# Changes to a nanobody directed at a Symploca histidine phosphatase family protein

Target, a histidine phosphatase family protein from unclassified Symploca: MTENWTVIHFVRHGEVFNPGNIYYGRLMGFPLSHLGREKLSCTKDYFQQNSIAAIYRSPQLRTQQTAEIIKENQPSGSIFTTDLLNEVHSPYDGRPLDELKAIDFDVYTGSSREFEQPNDVLSRGLAFIRGICTGHISQEVIAVTHGDLIAFIRLWAEKKECTPANKADIYKNSLNYGSITTLTFEPKPSAQLIDWKYVDPTIDN

Starting nanobody (the binder, numbered sequentially along its chain): QVQLQESGGGLVQAGGSLRLSCAVSGITITDYPMYWYRQAPGKQRELVAIIVTDAFKLYADSAKGRFTISRDNTKNTVYLQMDNLKPEDTAVYYCNARTSSGNYWGQGTQVTVSS

Predicted starting complex, target first:
Amino acid sequence: MTENWTVIHFVRHGEVFNPGNIYYGRLMGFPLSHLGREKLSCTKDYFQQNSIAAIYRSPQLRTQQTAEIIKENQPSGSIFTTDLLNEVHSPYDGRPLDELKAIDFDVYTGSSREFEQPNDVLSRGLAFIRGICTGHISQEVIAVTHGDLIAFIRLWAEKKECTPANKADIYKNSLNYGSITTLTFEPKPSAQLIDWKYVDPTIDN
Amino acid sequence: QVQLQESGGGLVQAGGSLRLSCAVSGITITDYPMYWYRQAPGKQRELVAIIVTDAFKLYADSAKGRFTISRDNTKNTVYLQMDNLKPEDTAVYYCNARTSSGNYWGQGTQVTVSS
């Protein structure tokens, strides 16, 4: 029996050129660094044997550039842009990274209502997953996005509370630039998560 | 017998428009997502657009803003309206249905965009 599972490979964008050492968030003008581009060859090559039906990406330049590198080995994988994969909308865009490090990148606690909370980010990540499970039955897709969105999806997959502290714990030993978090789902109508796995192709190569 | 038959291709000058049709028999198009793919010379087939419902449609970046996928449920037919065509849109366009019983393709319709 051929399996009818839907597979979503969440990829964290490559390292960003950031000489000002700021929290770039949703700011324009932050491309991948030279090293970030070089290391993404490992991520691109990881998918060499996969038949990728589509590559989805966040609207940010760094995710666009990451998706384009991955597409070099995926001639059939068209690129689709979606706001559901966007970086966190937070009050910290443009702030010095040292300030963010001091709060362990908790951009959520104490922010005003116009900014996203962890469950807002998770909610749009789950909406994306539903869209893929509906529109890509029995296919594999790549979703190029940002660390916090992947972390909250991971917490959801692990049945852990979606909090800034639990998100920070995910970053301790995972979510390196160019890393891959793969989720496997049963086909609709069930669309239940079957399994997930984490790979850093720069180390696991 | 699931059958998909594309039509509406042809030669058009850059900036022009074409409407592709995919007549479907053997399944009801509202029961399954429907897809348009294209294959340019020397390239692999790539996904262009998906329609799941009239309110849920997805477009590749290369098509977004220029192409519109739609359907007429009374005719069991899917459409791809292609506007502001460019030479890089030159390809054979295929209609596709992915169902529990199989993955079905039309024979394709040639679109050629001259500069």

All structures and effects on binding described here come from computation rather than experiment.

## Y59F

Binder Tyr59, in CDR2, only grazes target Phe80. Replacing it with phenylalanine is expected to reduce affinity greatly, so the starting design remains the reference, the best design so far. The candidate has no reliable bound arrangement. Only a hydroxyl group is removed, and the marginal contact does not explain so large an effect.

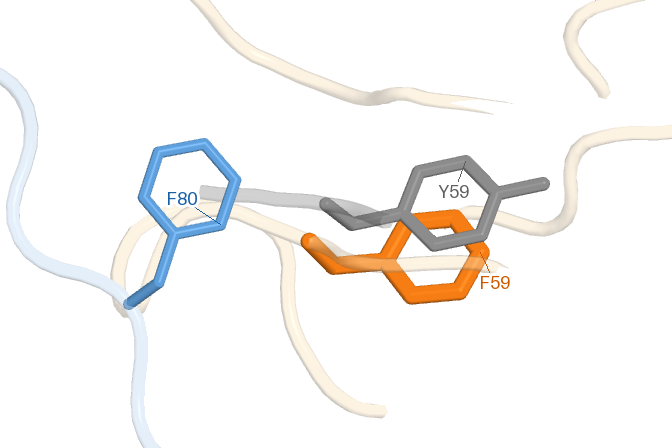
Y59F beside target Phe80, with the old side chain in gray, the new one in orange and the target in blue. These views use one predicted model apiece and draw its polar contacts as dashes; some don't hold up in repeat predictions, and the text doesn't count them.

## S100T

Binder Ser100, in CDR3, has no lasting contact with the target. With threonine here, predicted binding is improved, and the candidate becomes the reference. Thr100 makes no stable contact either, so any benefit is probably indirect, perhaps through the branched side chain restraining the loop.

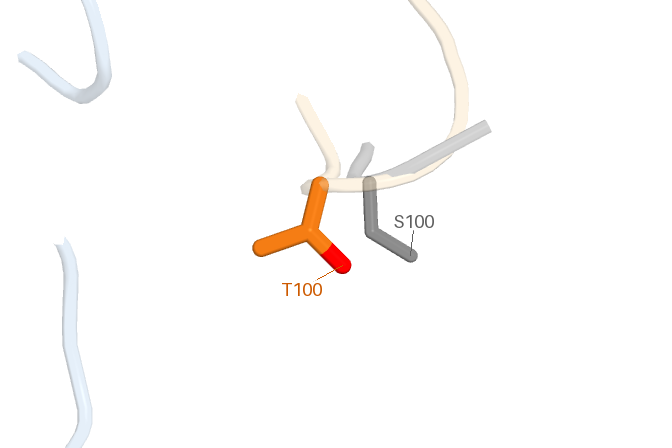
S100T, with no target residue near enough to be drawn.

## R98N

Binder Arg98, in CDR3, hydrogen-bonds to the backbone of target Ile137 and rests against target Gln139. Asparagine leaves predicted binding essentially unchanged, and the reference keeps arginine. Asn98 retains the hydrogen bond but loses Gln139, suggesting that neither this packing nor the positive charge contributes much.

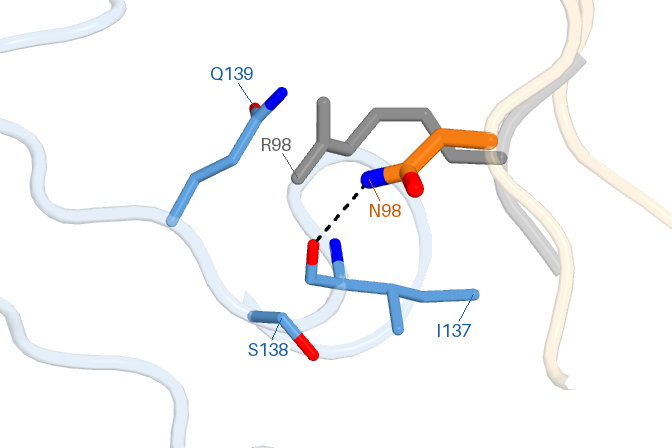
R98N with target Ile137, Ser138 and Gln139.

## I50T

Binder Ile50, in CDR2, lies against target His136. The threonine candidate is predicted to bind far more weakly and is set aside. No dependable complex is obtained. Threonine keeps the branching at the beta carbon but is smaller and polar, which may suit this packed position poorly.

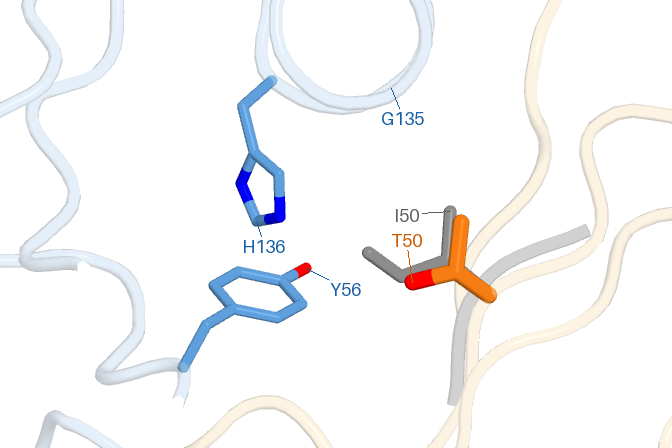
I50T with target Tyr56, Gly135 and His136.

## T100N

Binder Thr100, which makes no consistent target contact, is changed to asparagine. This is expected to hurt binding, and threonine stays. Asn100 also forms no steady contact, so the interface does not account for the result. A loop preference for threonine over both serine and asparagine is one possibility.

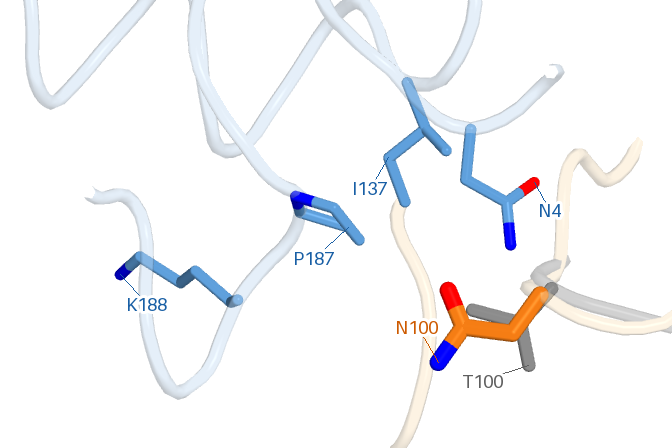
T100N with target Asn4, Ile137, Pro187 and Lys188.

## F56Q

Binder Phe56, in CDR2, sits against Gly131 in a target helix. Glutamine sharply reduces predicted binding and is not adopted. The candidate cannot be placed on the target with confidence. Glycine leaves an open patch of helix that a flat ring can cover, and a flexible polar side chain is probably a poor substitute.

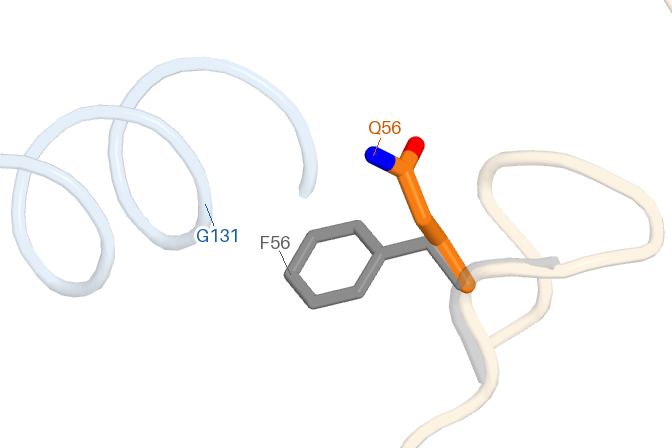
F56Q, overlaid on the reference's pose, with target Gly131.

## L58Y

Binder Leu58, in CDR2, packs against target Tyr56 and Phe80. Tyrosine is expected to reduce affinity substantially, and the reference is retained. Tyr58 reaches the same aromatic residues, but binder Asp61 loses its contact with Phe80. The bulky, rigid ring may fit badly here and disturb the neighboring packing.

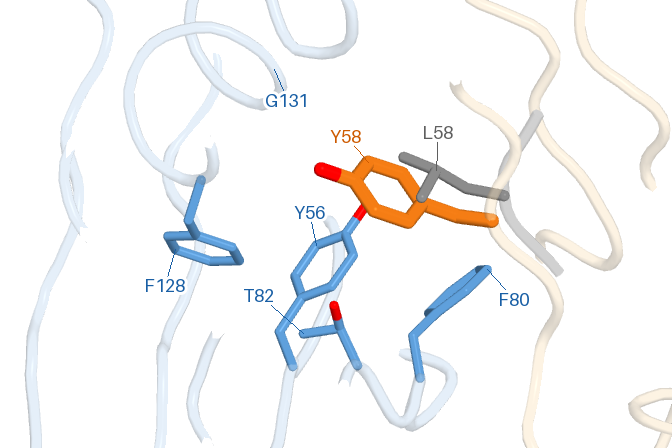
L58Y with target Tyr56, Phe80, Thr82, Phe128 and Gly131.

## I50L

Binder Ile50, which touches target His136, is changed to its isomer leucine. Predicted binding is greatly reduced, so isoleucine stays. The candidate yields no convincing bound structure. Since size and hydrophobicity are preserved, the position of the branch seems to matter.

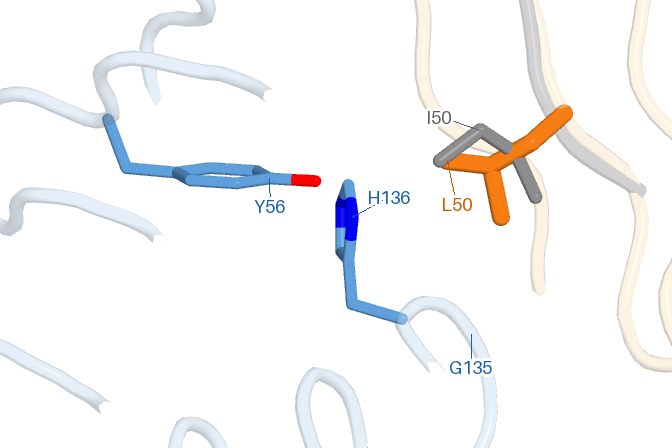
I50L, overlaid on the reference's pose, with target Tyr56, Gly135 and His136.

## I50V

Valine shortens binder Ile50, the neighbor of target His136, by one carbon. This candidate is predicted to bind much more weakly and is dropped. Its placement on the target is again uncertain. Together, the threonine, leucine and valine results suggest that the site needs both the length and the branching of isoleucine.

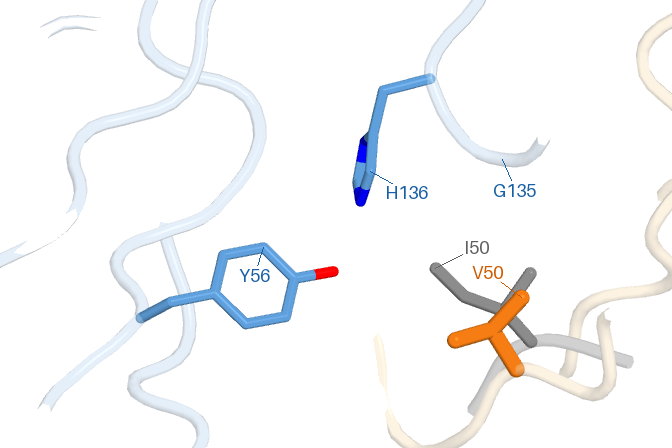
I50V with target Tyr56, Gly135 and His136.

## P33R

Binder Pro33, in CDR1, contacts target Gly135 and Ile137 in the reference. Arginine is expected to hurt binding severely and is not carried forward. No trustworthy complex results. A long, charged side chain may find too little room at the end of the target helix, and the loop also loses the rigidity of proline.

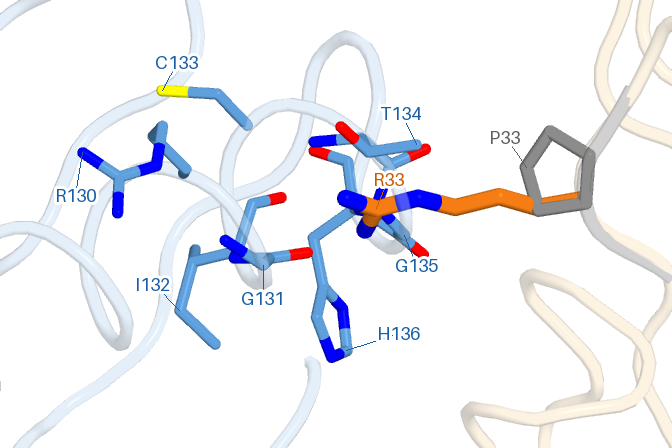
P33R, overlaid on the reference's pose, with the target stretch from Arg130 to His136.

## Y59P

Binder Tyr59, at the margin of target Phe80, is changed to proline. This is expected to enhance affinity greatly, and the candidate, which also carries S100T, becomes the reference.

Pro59 itself still only brushes Phe80, but its neighbors engage more of the target. Binder Ile50 gains contacts with Phe80 and Gly135, and binder Phe56 reaches target Tyr56, while binder Lys64 loses a hydrogen bond to the backbone of target Thr81. Proline may hold the local backbone in a shape that seats CDR2 better. Phenylalanine would impose no such restraint, although its predicted penalty remains unexplained.

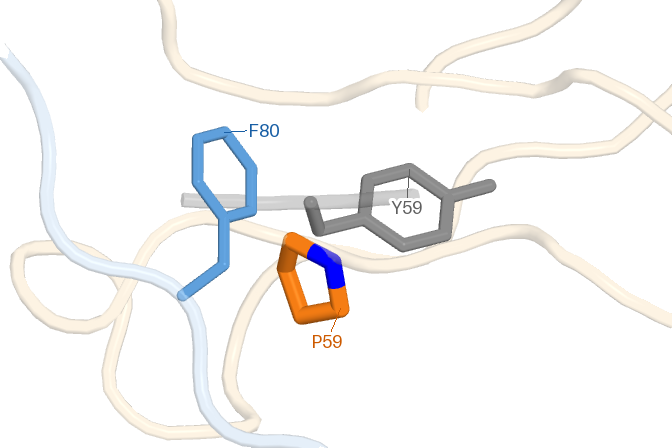
Y59P with target Phe80.

## L58M

Binder Leu58, lying against target Tyr56 and Phe80, is changed to methionine. The candidate is predicted to bind more tightly and takes over as the reference. Met58 keeps both contacts and extends to target Thr82. Its slender, flexible side chain can probably follow a surface that the rigid ring of tyrosine fits poorly.

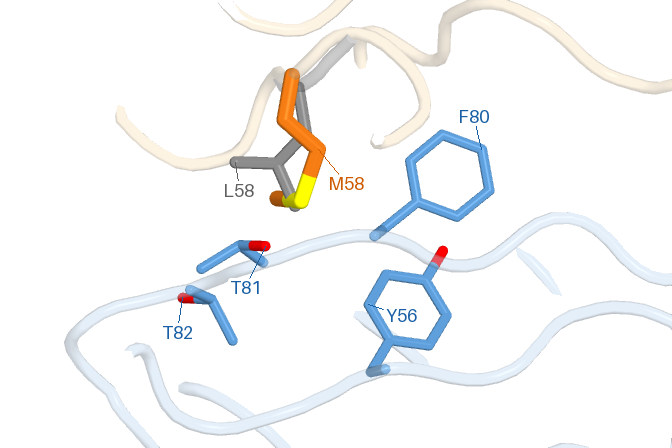
L58M with target Tyr56, Phe80, Thr81 and Thr82.

## F56S

In the current reference, binder Phe56 packs against target Tyr56, Leu84, Phe128 and Gly131. With serine, predicted binding is reduced by a wide margin, and phenylalanine is kept.

Ser56 has no persistent target contact, and binder Met58 loses target Thr82. Binder Gln44 picks up target Pro75, and binder Lys64 is no longer close to the like charge of target Arg57, but these shifts evidently do not compensate. As with glutamine, the likely cause is the loss of a large nonpolar ring from a hydrophobic patch.

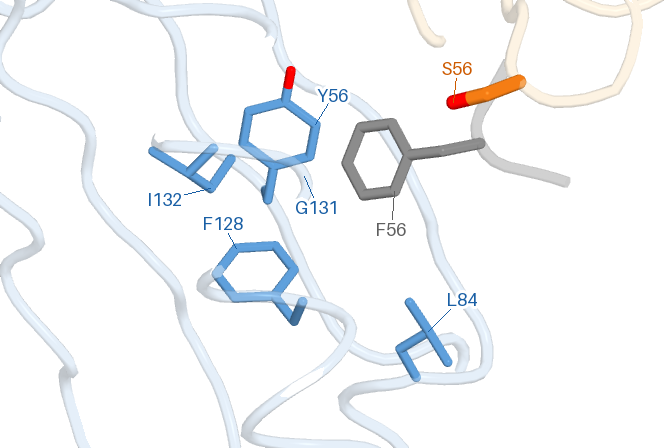
F56S with target Tyr56, Leu84, Phe128, Gly131 and Ile132.

## V52L

Binder Val52, in CDR2, rests on target Thr134. Leucine is expected to reduce affinity, so the reference stands. Leu52 trades Thr134 for target Gly131 and Gly135, while binder Ile50 gains target Tyr56 and binder Phe56 gains target Ile132. The added contacts do not mean a better fit, perhaps because the longer side chain shifts CDR2 from its preferred position on the helix.

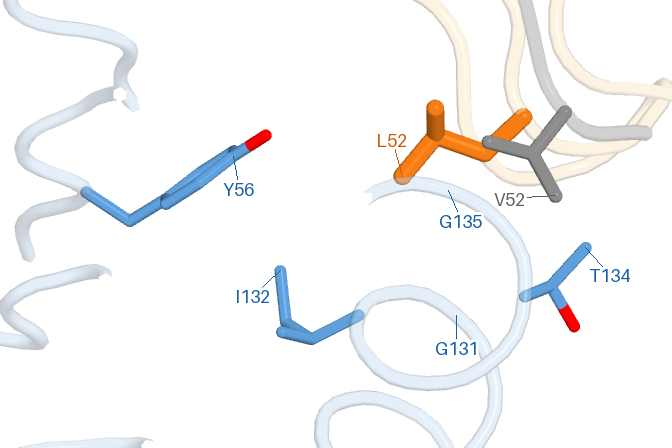
V52L with target Tyr56, Gly131, Ile132, Thr134 and Gly135.

## P33Q

Binder Pro33, now packed against target Gly135, is changed to glutamine. The candidate is predicted to bind far more weakly and is not kept.

Gln33 touches target Thr134 and Gly135, and binder Thr100 meets target Ile137. However, binder Arg98 loses both its hydrogen bond to the Ile137 backbone and its packing on target Gln139. Together with the arginine result, this suggests that longer side chains at position 33 disrupt the fit of the surrounding loops.

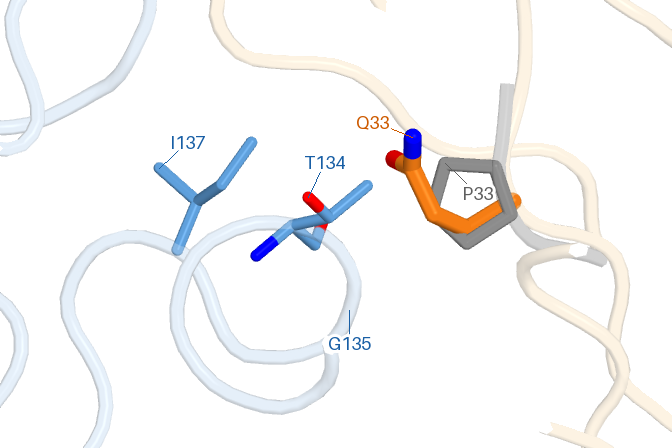
P33Q with target Thr134, Gly135 and Ile137.

## Final design and target preferences

The best design carries L58M/Y59P/S100T. It is predicted to bind far more tightly than the starting nanobody, and its interface is modelled with confidence.

Final sequence: QVQLQESGGGLVQAGGSLRLSCAVSGITITDYPMYWYRQAPGKQRELVAIIVTDAFKMPADSAKGRFTISRDNTKNTVYLQMDNLKPEDTAVYYCNARTTSGNYWGQGTQVTVSS

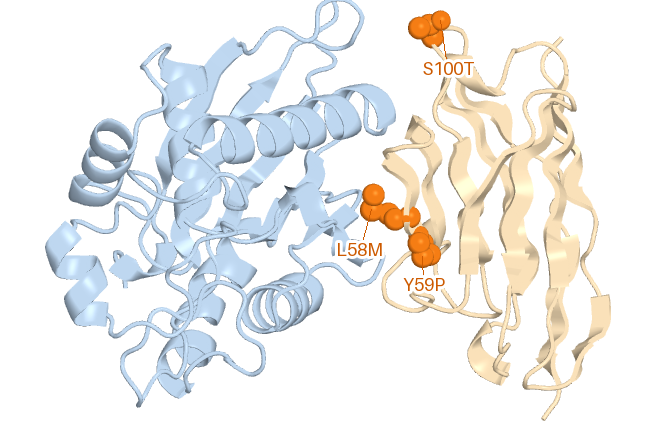
The final complex, with the target in pale blue, the binder in pale orange and the side chains that differ from the start as orange spheres.

The predictions favor close, nonpolar packing by CDR2 across the target's strands and the adjacent helix. Binder position 56 suits an aromatic ring, which covers target Tyr56, Leu84, Phe128 and Gly131. Position 58 suits a flexible hydrophobic side chain that spans target Tyr56, Phe80 and Thr82. Position 50 favors isoleucine specifically, against target Phe80, Gly135 and His136. Compact residues are preferred along the helix, with binder Val52 on Thr134 and binder Pro33 on Gly135. Proline at 59 and threonine at 100 appear to help indirectly.

Polar contacts surround this core. Binder Asp61 forms a salt bridge with target Arg57 and hydrogen bonds with Ile79 and Thr81. Binder Tyr35 bonds to the backbone of target Gly135, and the backbone of binder Leu47 bonds to target Ser78. These binder positions are not varied, so their importance is inferred from structure alone. Position 98 accepts either arginine or asparagine, each bonding to the backbone of target Ile137.

The predictions argue against polar side chains at binder position 56, even close relatives of isoleucine at 50, a bulky ring at 58, and longer side chains at 33 and 52. They also disfavor phenylalanine at 59 and asparagine at 100.